The starting design was a 67-residue helical minibinder that sat with its third and fourth helices against a MoaF-like domain-containing protein from Bacillota. Its arginines met the target's acidic loops, while its leucine and phenylalanine side chains covered greasier spots. All structures and effects described here were computed, not measured in experiments.

Target: MTMYEKLNGKQLEVKYETGAHYRMTYLSENELKWEALSEVAEGEATTGTEPYWAYEVAEGIYHIDWIEQDGMTAAQTVDFNKLQATAFLTWGDESERGGRGKILMHGTITVIG

Starting design: DDVRRRLARLLGLEDLFEHNEEARSLFRFYLRRFERRRGGDIDDDELYRFARFLARQFAAFAARQQQ

Predicted starting complex, target first:
């Protein structure tokens, strides 16, 4: 079952331990929308639409990747059995190992709809 | 780097960022968006507004670490 099929007609809320809170809508097999539900910095986007790639790595456990227009890359695991998500984000940062900044975030999910 | 040092000093969080990888990663994540948007030419008003935003995020971070 694809991520789109899993969440068709529904939305996914993700609350990370950092305080970040997002609502995700899977628009198709290859495009998702995100909406920030927590405070963002002045001038930052509160929503975006991204091409994505997803794969069910085990029953009810999905790996999802996307690359934002500025090159930030997200690699996410969503576990519908435990209602948990882990996201690894990386971006260009010459001061870091391999020229890459990174953050690993853990959170919980809620299916809406 | 000059923006990073100025913000860490304004926040009084230099020691936190030096000794806590999670806090440092979150700081650099927020800075990535701020630095890219401005291209390095940032006036004091913008810097202080961003510092206040960061202060709110790191106050919440500190509260969660105590749990």
């Amino acid at each position: 079952m694809t991520m789109y099929e899993k969440l068709n007609g529904k939305q996914l809320e993700v609350k990370y331990e950092t305080g970040a809170h997002y609502r995700m809508t899977y628009l198709s097999e290859n495009e998702l929308k995100w909406e920030a539900l927590s405070e963002v910095a002045e001038g930052e986007a509160t929503t975006g639409t991204e091409p994505y790639w997803a794969y069910e790595v085990a029953e009810g456990i999905y790996h999802i990747d996307w690359i934002e227009q500025d090159g930030m890359t997200a690699a996410q695991t969503v576990d519908f059995n435990k209602l948990q998500a882990t996201a690894f984000l990386t971006w260009g940062d010459e001061s870091e190992r391999g020229g890459r900044g990174k953050i690993l975030m853990h959170g919980t999910i809620t299916v809406i709809g | 780097d000059d923006v990073r040092r100025r913000l860490a000093r304004l926040l009084g969080l230099e020691d936190l960022f030096e000794h806590n990888e999670e806090a440092r990663s979150l700081f650099r994540f927020y800075l990535r968006r701020f630095e890219r948007r401005r291209g390095g030419d940032i006036d004091d008003d913008e810097l202080y507004r961003f510092a206040r935003f960061l202060a709110r995020q790191f106050a919440a971070f500190a509260a969660r670490q105590q749990q």

## Design 1: R33K

R to K at position 33 replaced an arginine that formed salt bridges with target E44 and E68. Predicted affinity was essentially unchanged, and the mutation was not kept. Lysine stayed against E44 and paired with target D70, which lost its bridge to binder R32.

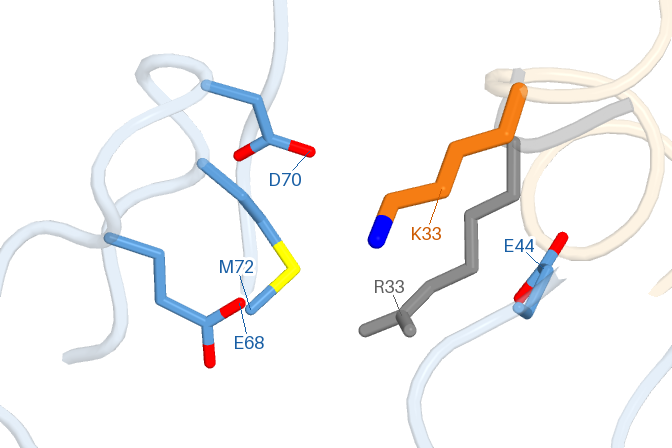
R33K near target E44, E68 and D70, with the old side chain gray, the new one orange and target residues blue. These views use one predicted model apiece and draw its polar contacts as dashes; some don't hold up in repeat predictions, and the text doesn't count them.

## Design 2: R28S and F53I

R to S at position 28 came with F to I at position 53. The arginine had paired with target E96, and the ring had covered target E39, V40 and A41. Computed binding went down sharply. The complex could not be modelled reliably, so either smaller side chain might have been responsible.

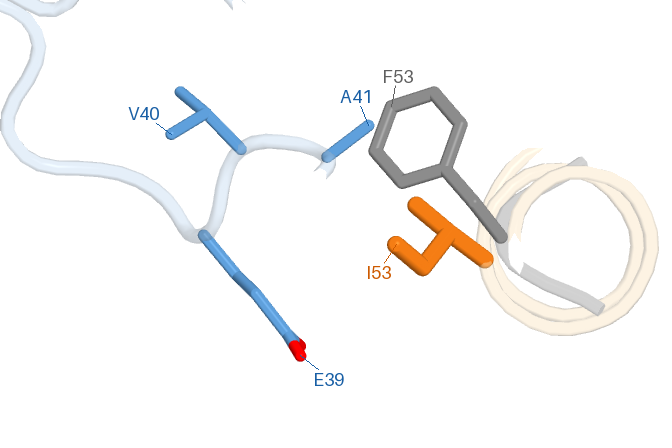
F53I beside target E39, V40 and A41.

## Design 3: R32Y and R37Y

This design changed R to Y at positions 32 and 37. R32 had bridged to target D70 and lain against M72 and W91, while R37 had paired with target E44. Predicted affinity increased, and this became the parent sequence.

Y32 hydrogen-bonded to D70 and still touched M72 and W91, while Y37 rested against E44 and A45. Binder R36 also took over the bridge to target E68 from R33. Tyrosine may suit these partly polar surfaces because it combines a broad ring with a hydroxyl.

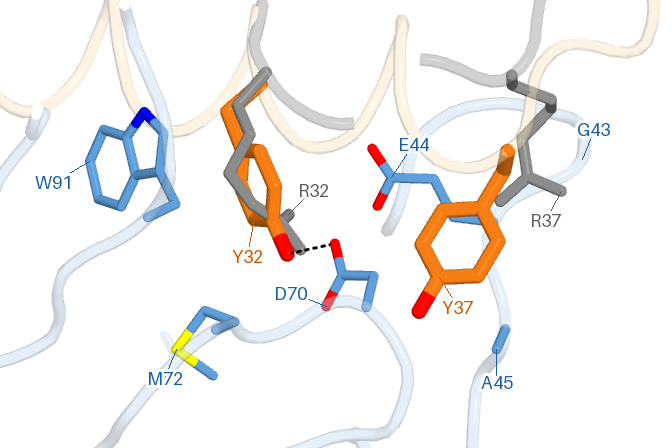
R32Y and R37Y among target E44, A45, D70, M72 and W91.

## Design 4: F50W and R56P

F to W at position 50 enlarged a ring touching target A41, and R to P at position 56 replaced the partner of target E39. The design was predicted to bind far worse. W50 still reached A41, but P56 made no lasting contact, and binder Q57 and R64 lost their hydrogen bonds to the target. Proline may have distorted the fourth helix, though its effect was not isolated.

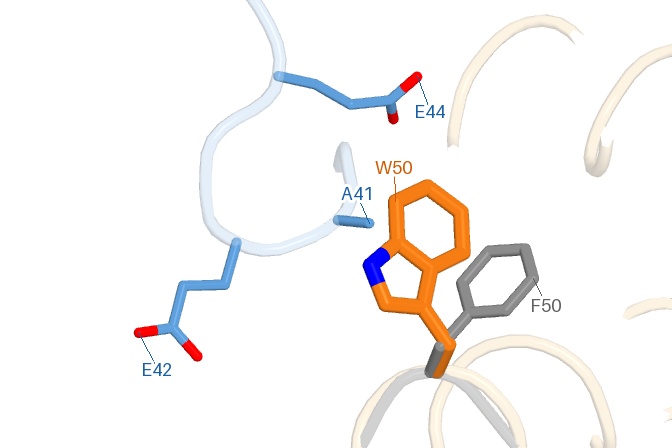
F50W near target A41, E42 and E44.

## Design 5: R4K and Y37R

R to K at position 4 accompanied Y to R at position 37. R4 had only grazed target S95, while Y37 had covered target E44 and A45. Computed binding went down. K4 remained marginal, and R37 paired with E44 but left A45, making position 37 the likelier cause.

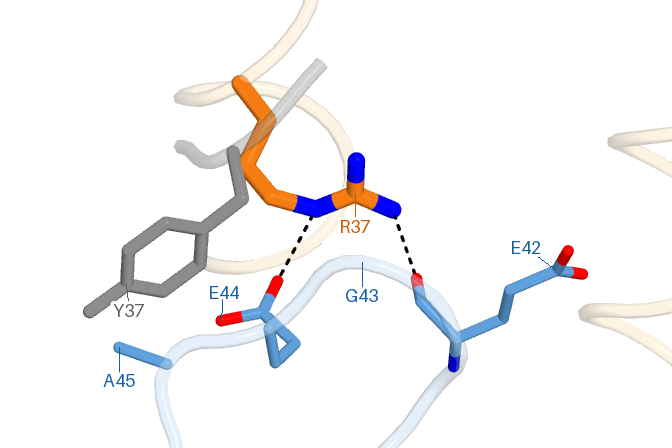
Y37R beside target E42, G43, E44 and A45.

## Design 6: L26M and Y32E

L to M at position 26 altered a contact with target T18 and I103. Y to E at position 32 replaced the ring beside target D70, M72 and W91. Predicted affinity decreased steeply, and no dependable binding position emerged. Glutamate could have repelled D70, but methionine may also have contributed.

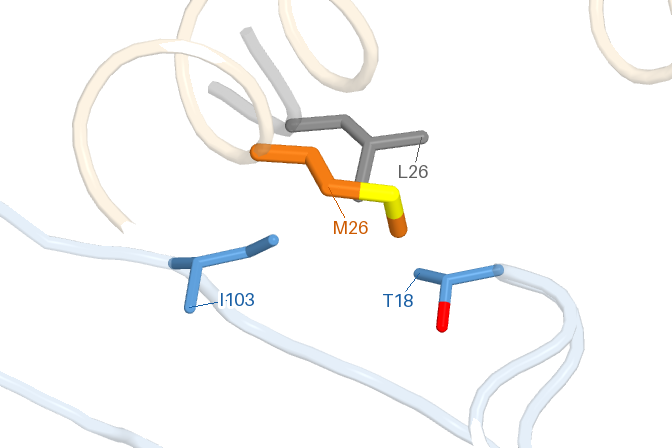
L26M near target T18 and I103, with the variant overlaid on the earlier design's pose.

## Design 7: F53Y

F to Y at position 53 added a hydroxyl to the ring lying over target E39, V40 and A41. The mutation was predicted to be harmless, and the parent sequence stayed as it was. Tyrosine preserved those contacts and hydrogen-bonded to the E39 backbone, perhaps only repaying the cost of taking its hydroxyl out of water.

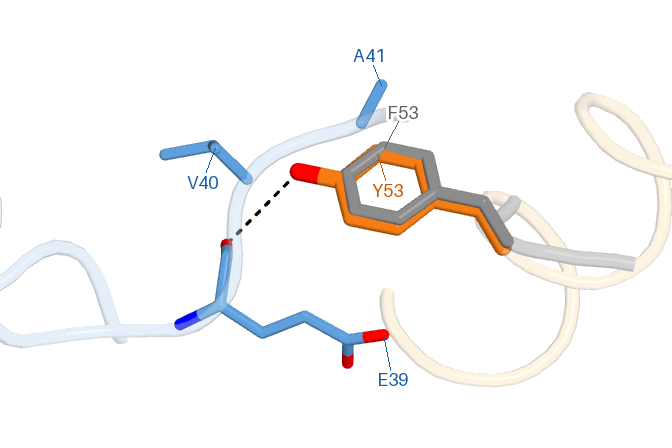
F53Y against target E39, V40 and A41.

## Design 8: Y37R

Y to R at position 37, this time alone, replaced the ring on target E44 and A45. The design was predicted to bind more weakly. Arginine formed a salt bridge with E44 and a hydrogen bond to the target's G43 backbone, but the A45 contact disappeared, as did the bridge from binder R36 to target E68. This loop apparently favored aromatic coverage over another charge pair.

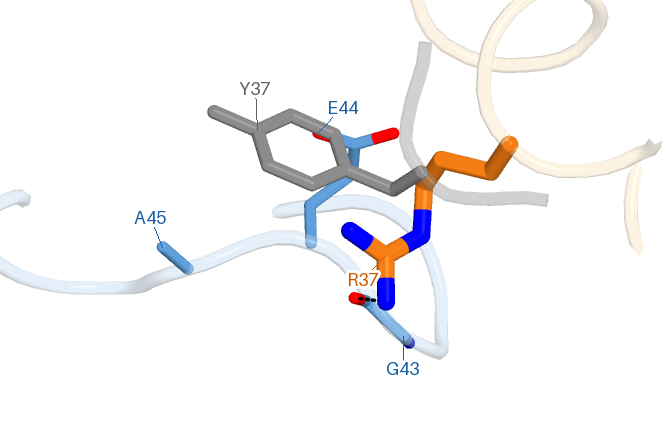
Y37R alongside target G43, E44 and A45.

## Design 9: R28D and Y32W

R to D at position 28 reversed the charge paired with target E96, while Y to W at position 32 enlarged the ring at target D70, M72 and W91. Together they were predicted to be harmful. D28 sat close to the like-charged E96, and W32 touched the same neighbors without hydrogen-bonding to D70. Either change could explain the loss.

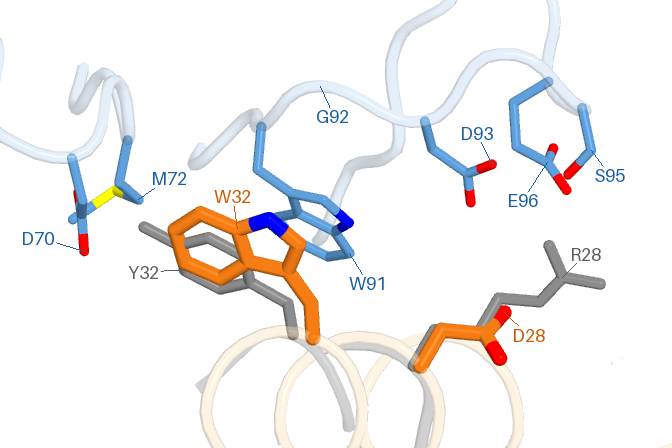
Y32W and R28D near target D70, M72, W91 and E96.

## Design 10: R33Y and R56Y

R to Y at positions 33 and 56 replaced the partners of target E44 and E39, respectively. Computed binding went far down. The binder's placement became too uncertain to read contacts from, though removing positive charge opposite such an acidic surface was a plausible cause.

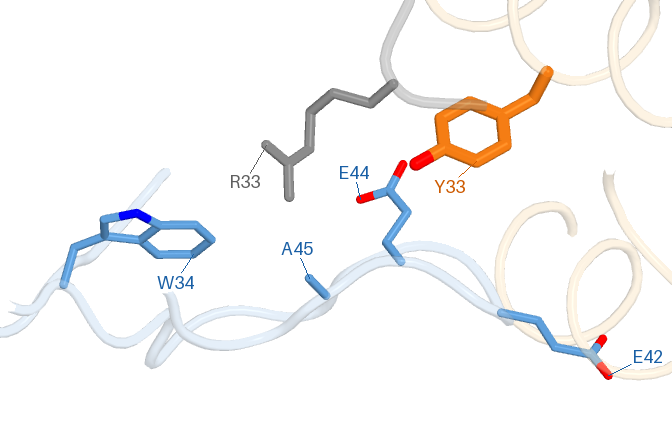
R33Y near target W34, E42, E44 and A45, with the variant overlaid on the earlier design's pose.

## Design 11: R4H and F50W

R to H at position 4 changed a residue brushing target S95, and F to W at position 50 changed the ring on target A41. The pair was predicted to bind much more weakly. Neither new residue held a contact with the target, and binder F34 now touched A41. Both designs containing W50 fared poorly in the predictions, hinting at a poor fit, but it was never tried alone.

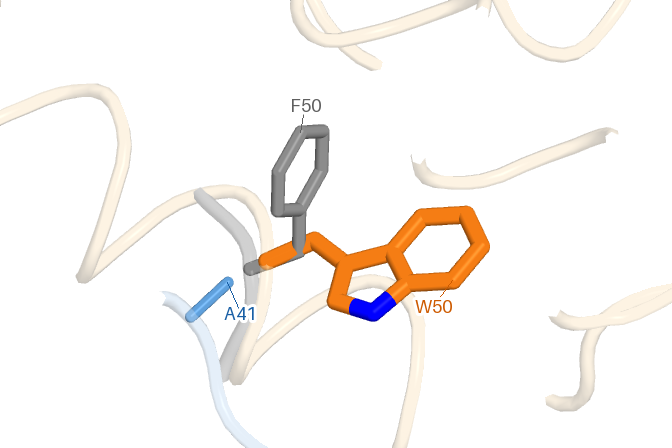
F50W near target A41.

## Design 12: R64L

R to L at position 64 replaced a side chain that hydrogen-bonded to the backbone of target E17 and T18. Predicted affinity held steady, and the mutation was not adopted. Leucine only skimmed E17, T18 and G19, suggesting that those bonds near the binder's end contributed little.

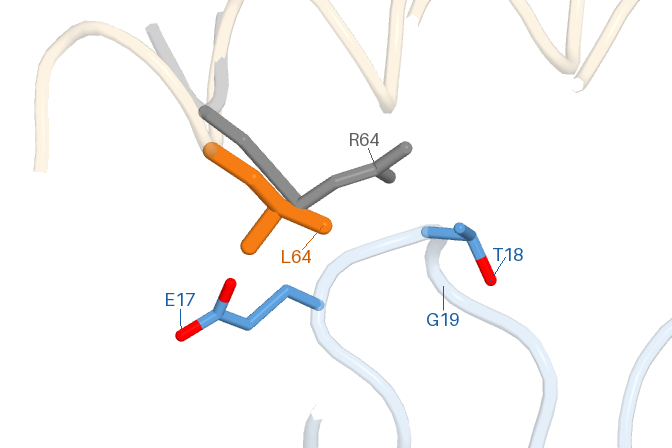
R64L beside target E17, T18 and G19.

## Design 13: E22L

E to L at position 22 replaced a negative charge lying close to target E17. This design was predicted to bind more tightly and became the parent sequence. Leucine settled against target E17, T18 and I103, and binder S25 gained a hydrogen bond to the target's K102 backbone. The mutation probably relieved repulsion while adding hydrophobic contact.

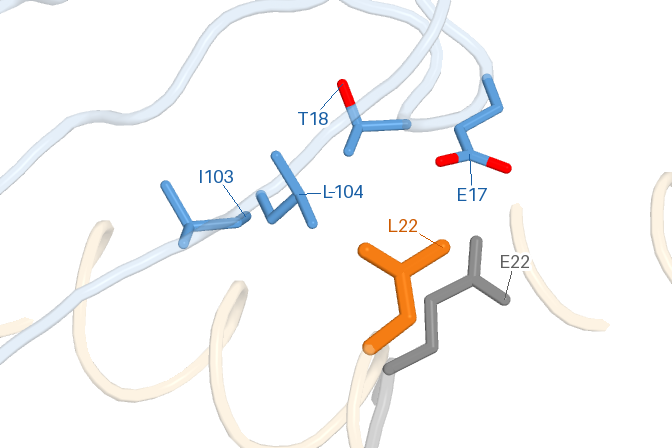
E22L among target E17, T18, I103 and L104.

## Design 14: F29M

F to M at position 29 replaced the ring against target W91. The mutation was predicted to be harmful. Methionine still touched W91, but binder R33 and R36 lost their bridges to target E44 and E68, respectively. A rigid ring may have been better at holding this helix in place.

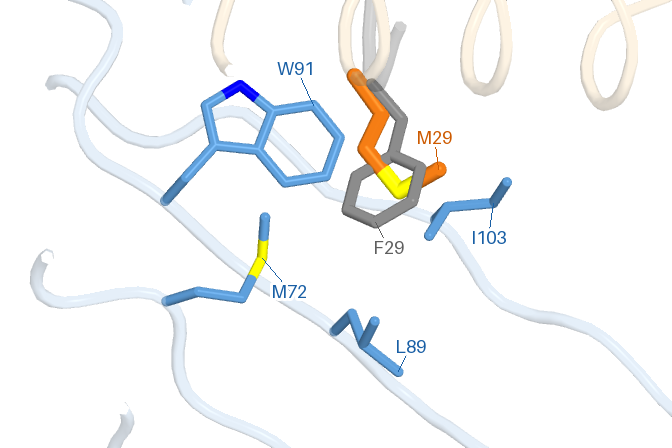
F29M near target M72, L89, W91 and I103.

## Design 15: R33K and R64L

R to K at position 33 was combined with R to L at position 64. The arginines had engaged target E44 and the backbone of target E17 and T18, respectively. Computed binding stayed level, so neither mutation was kept. K33 maintained the salt bridge, while L64 made only glancing contact.

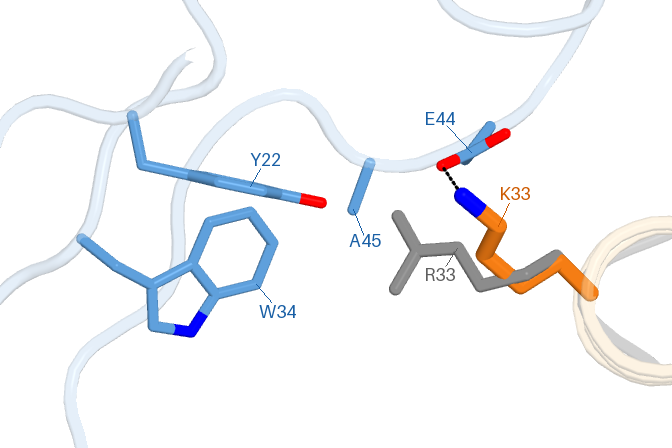
R33K near target Y22, W34, E44 and A45.

## Design 16: R33K

R to K at position 33 alone again changed the partner of target E44. The design was predicted to bind about as well as the parent sequence, which was retained. Lysine kept the salt bridge, suggesting that either positive side chain could serve.

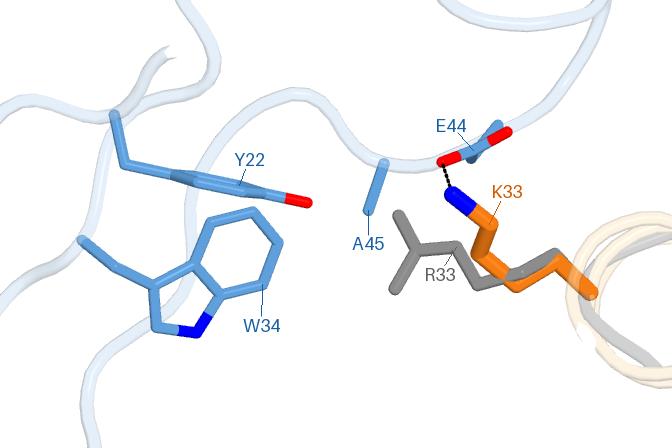
R33K with target Y22, W34, E44 and A45.

## What the target wants

Design 13 was the best overall, carrying E22L, R32Y and R37Y. It was predicted to bind far better than the starting design, with a confidently modelled interface.

Final design: DDVRRRLARLLGLEDLFEHNELARSLFRFYLYRFERYRGGDIDDDELYRFARFLARQFAAFAARQQQ

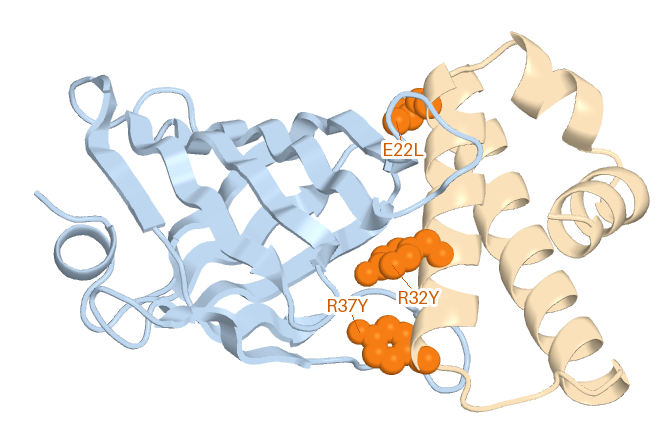
The final complex, with the target pale blue, the binder pale orange and side chains that differ from the start as orange spheres.

The predictions favored hydrophobic and aromatic contacts flanked by positive charge. On the binder's third helix, that meant leucine at 22 beside L26, facing target T18 and I103, phenylalanine at 29 against target W91, and tyrosine at 37 over target E44 and A45. Tyrosine at 32 suited the target's D70, M72 and W91 patch, though its contribution was never isolated. On the fourth helix, F50 and either phenylalanine or tyrosine at 53 covered the target loop around A41.

Binder arginines at 28, 36, 49 and 56, and arginine or lysine at 33, met the target's acids, while position 64 tolerated leucine. The predictions argued against glutamate at 22, methionine at 29 and arginine at 37. Evidence from paired mutations also cautioned against acids at 28 or 32, tryptophan at 50, proline at 56, and giving up the positive charges at 33 and 56 together.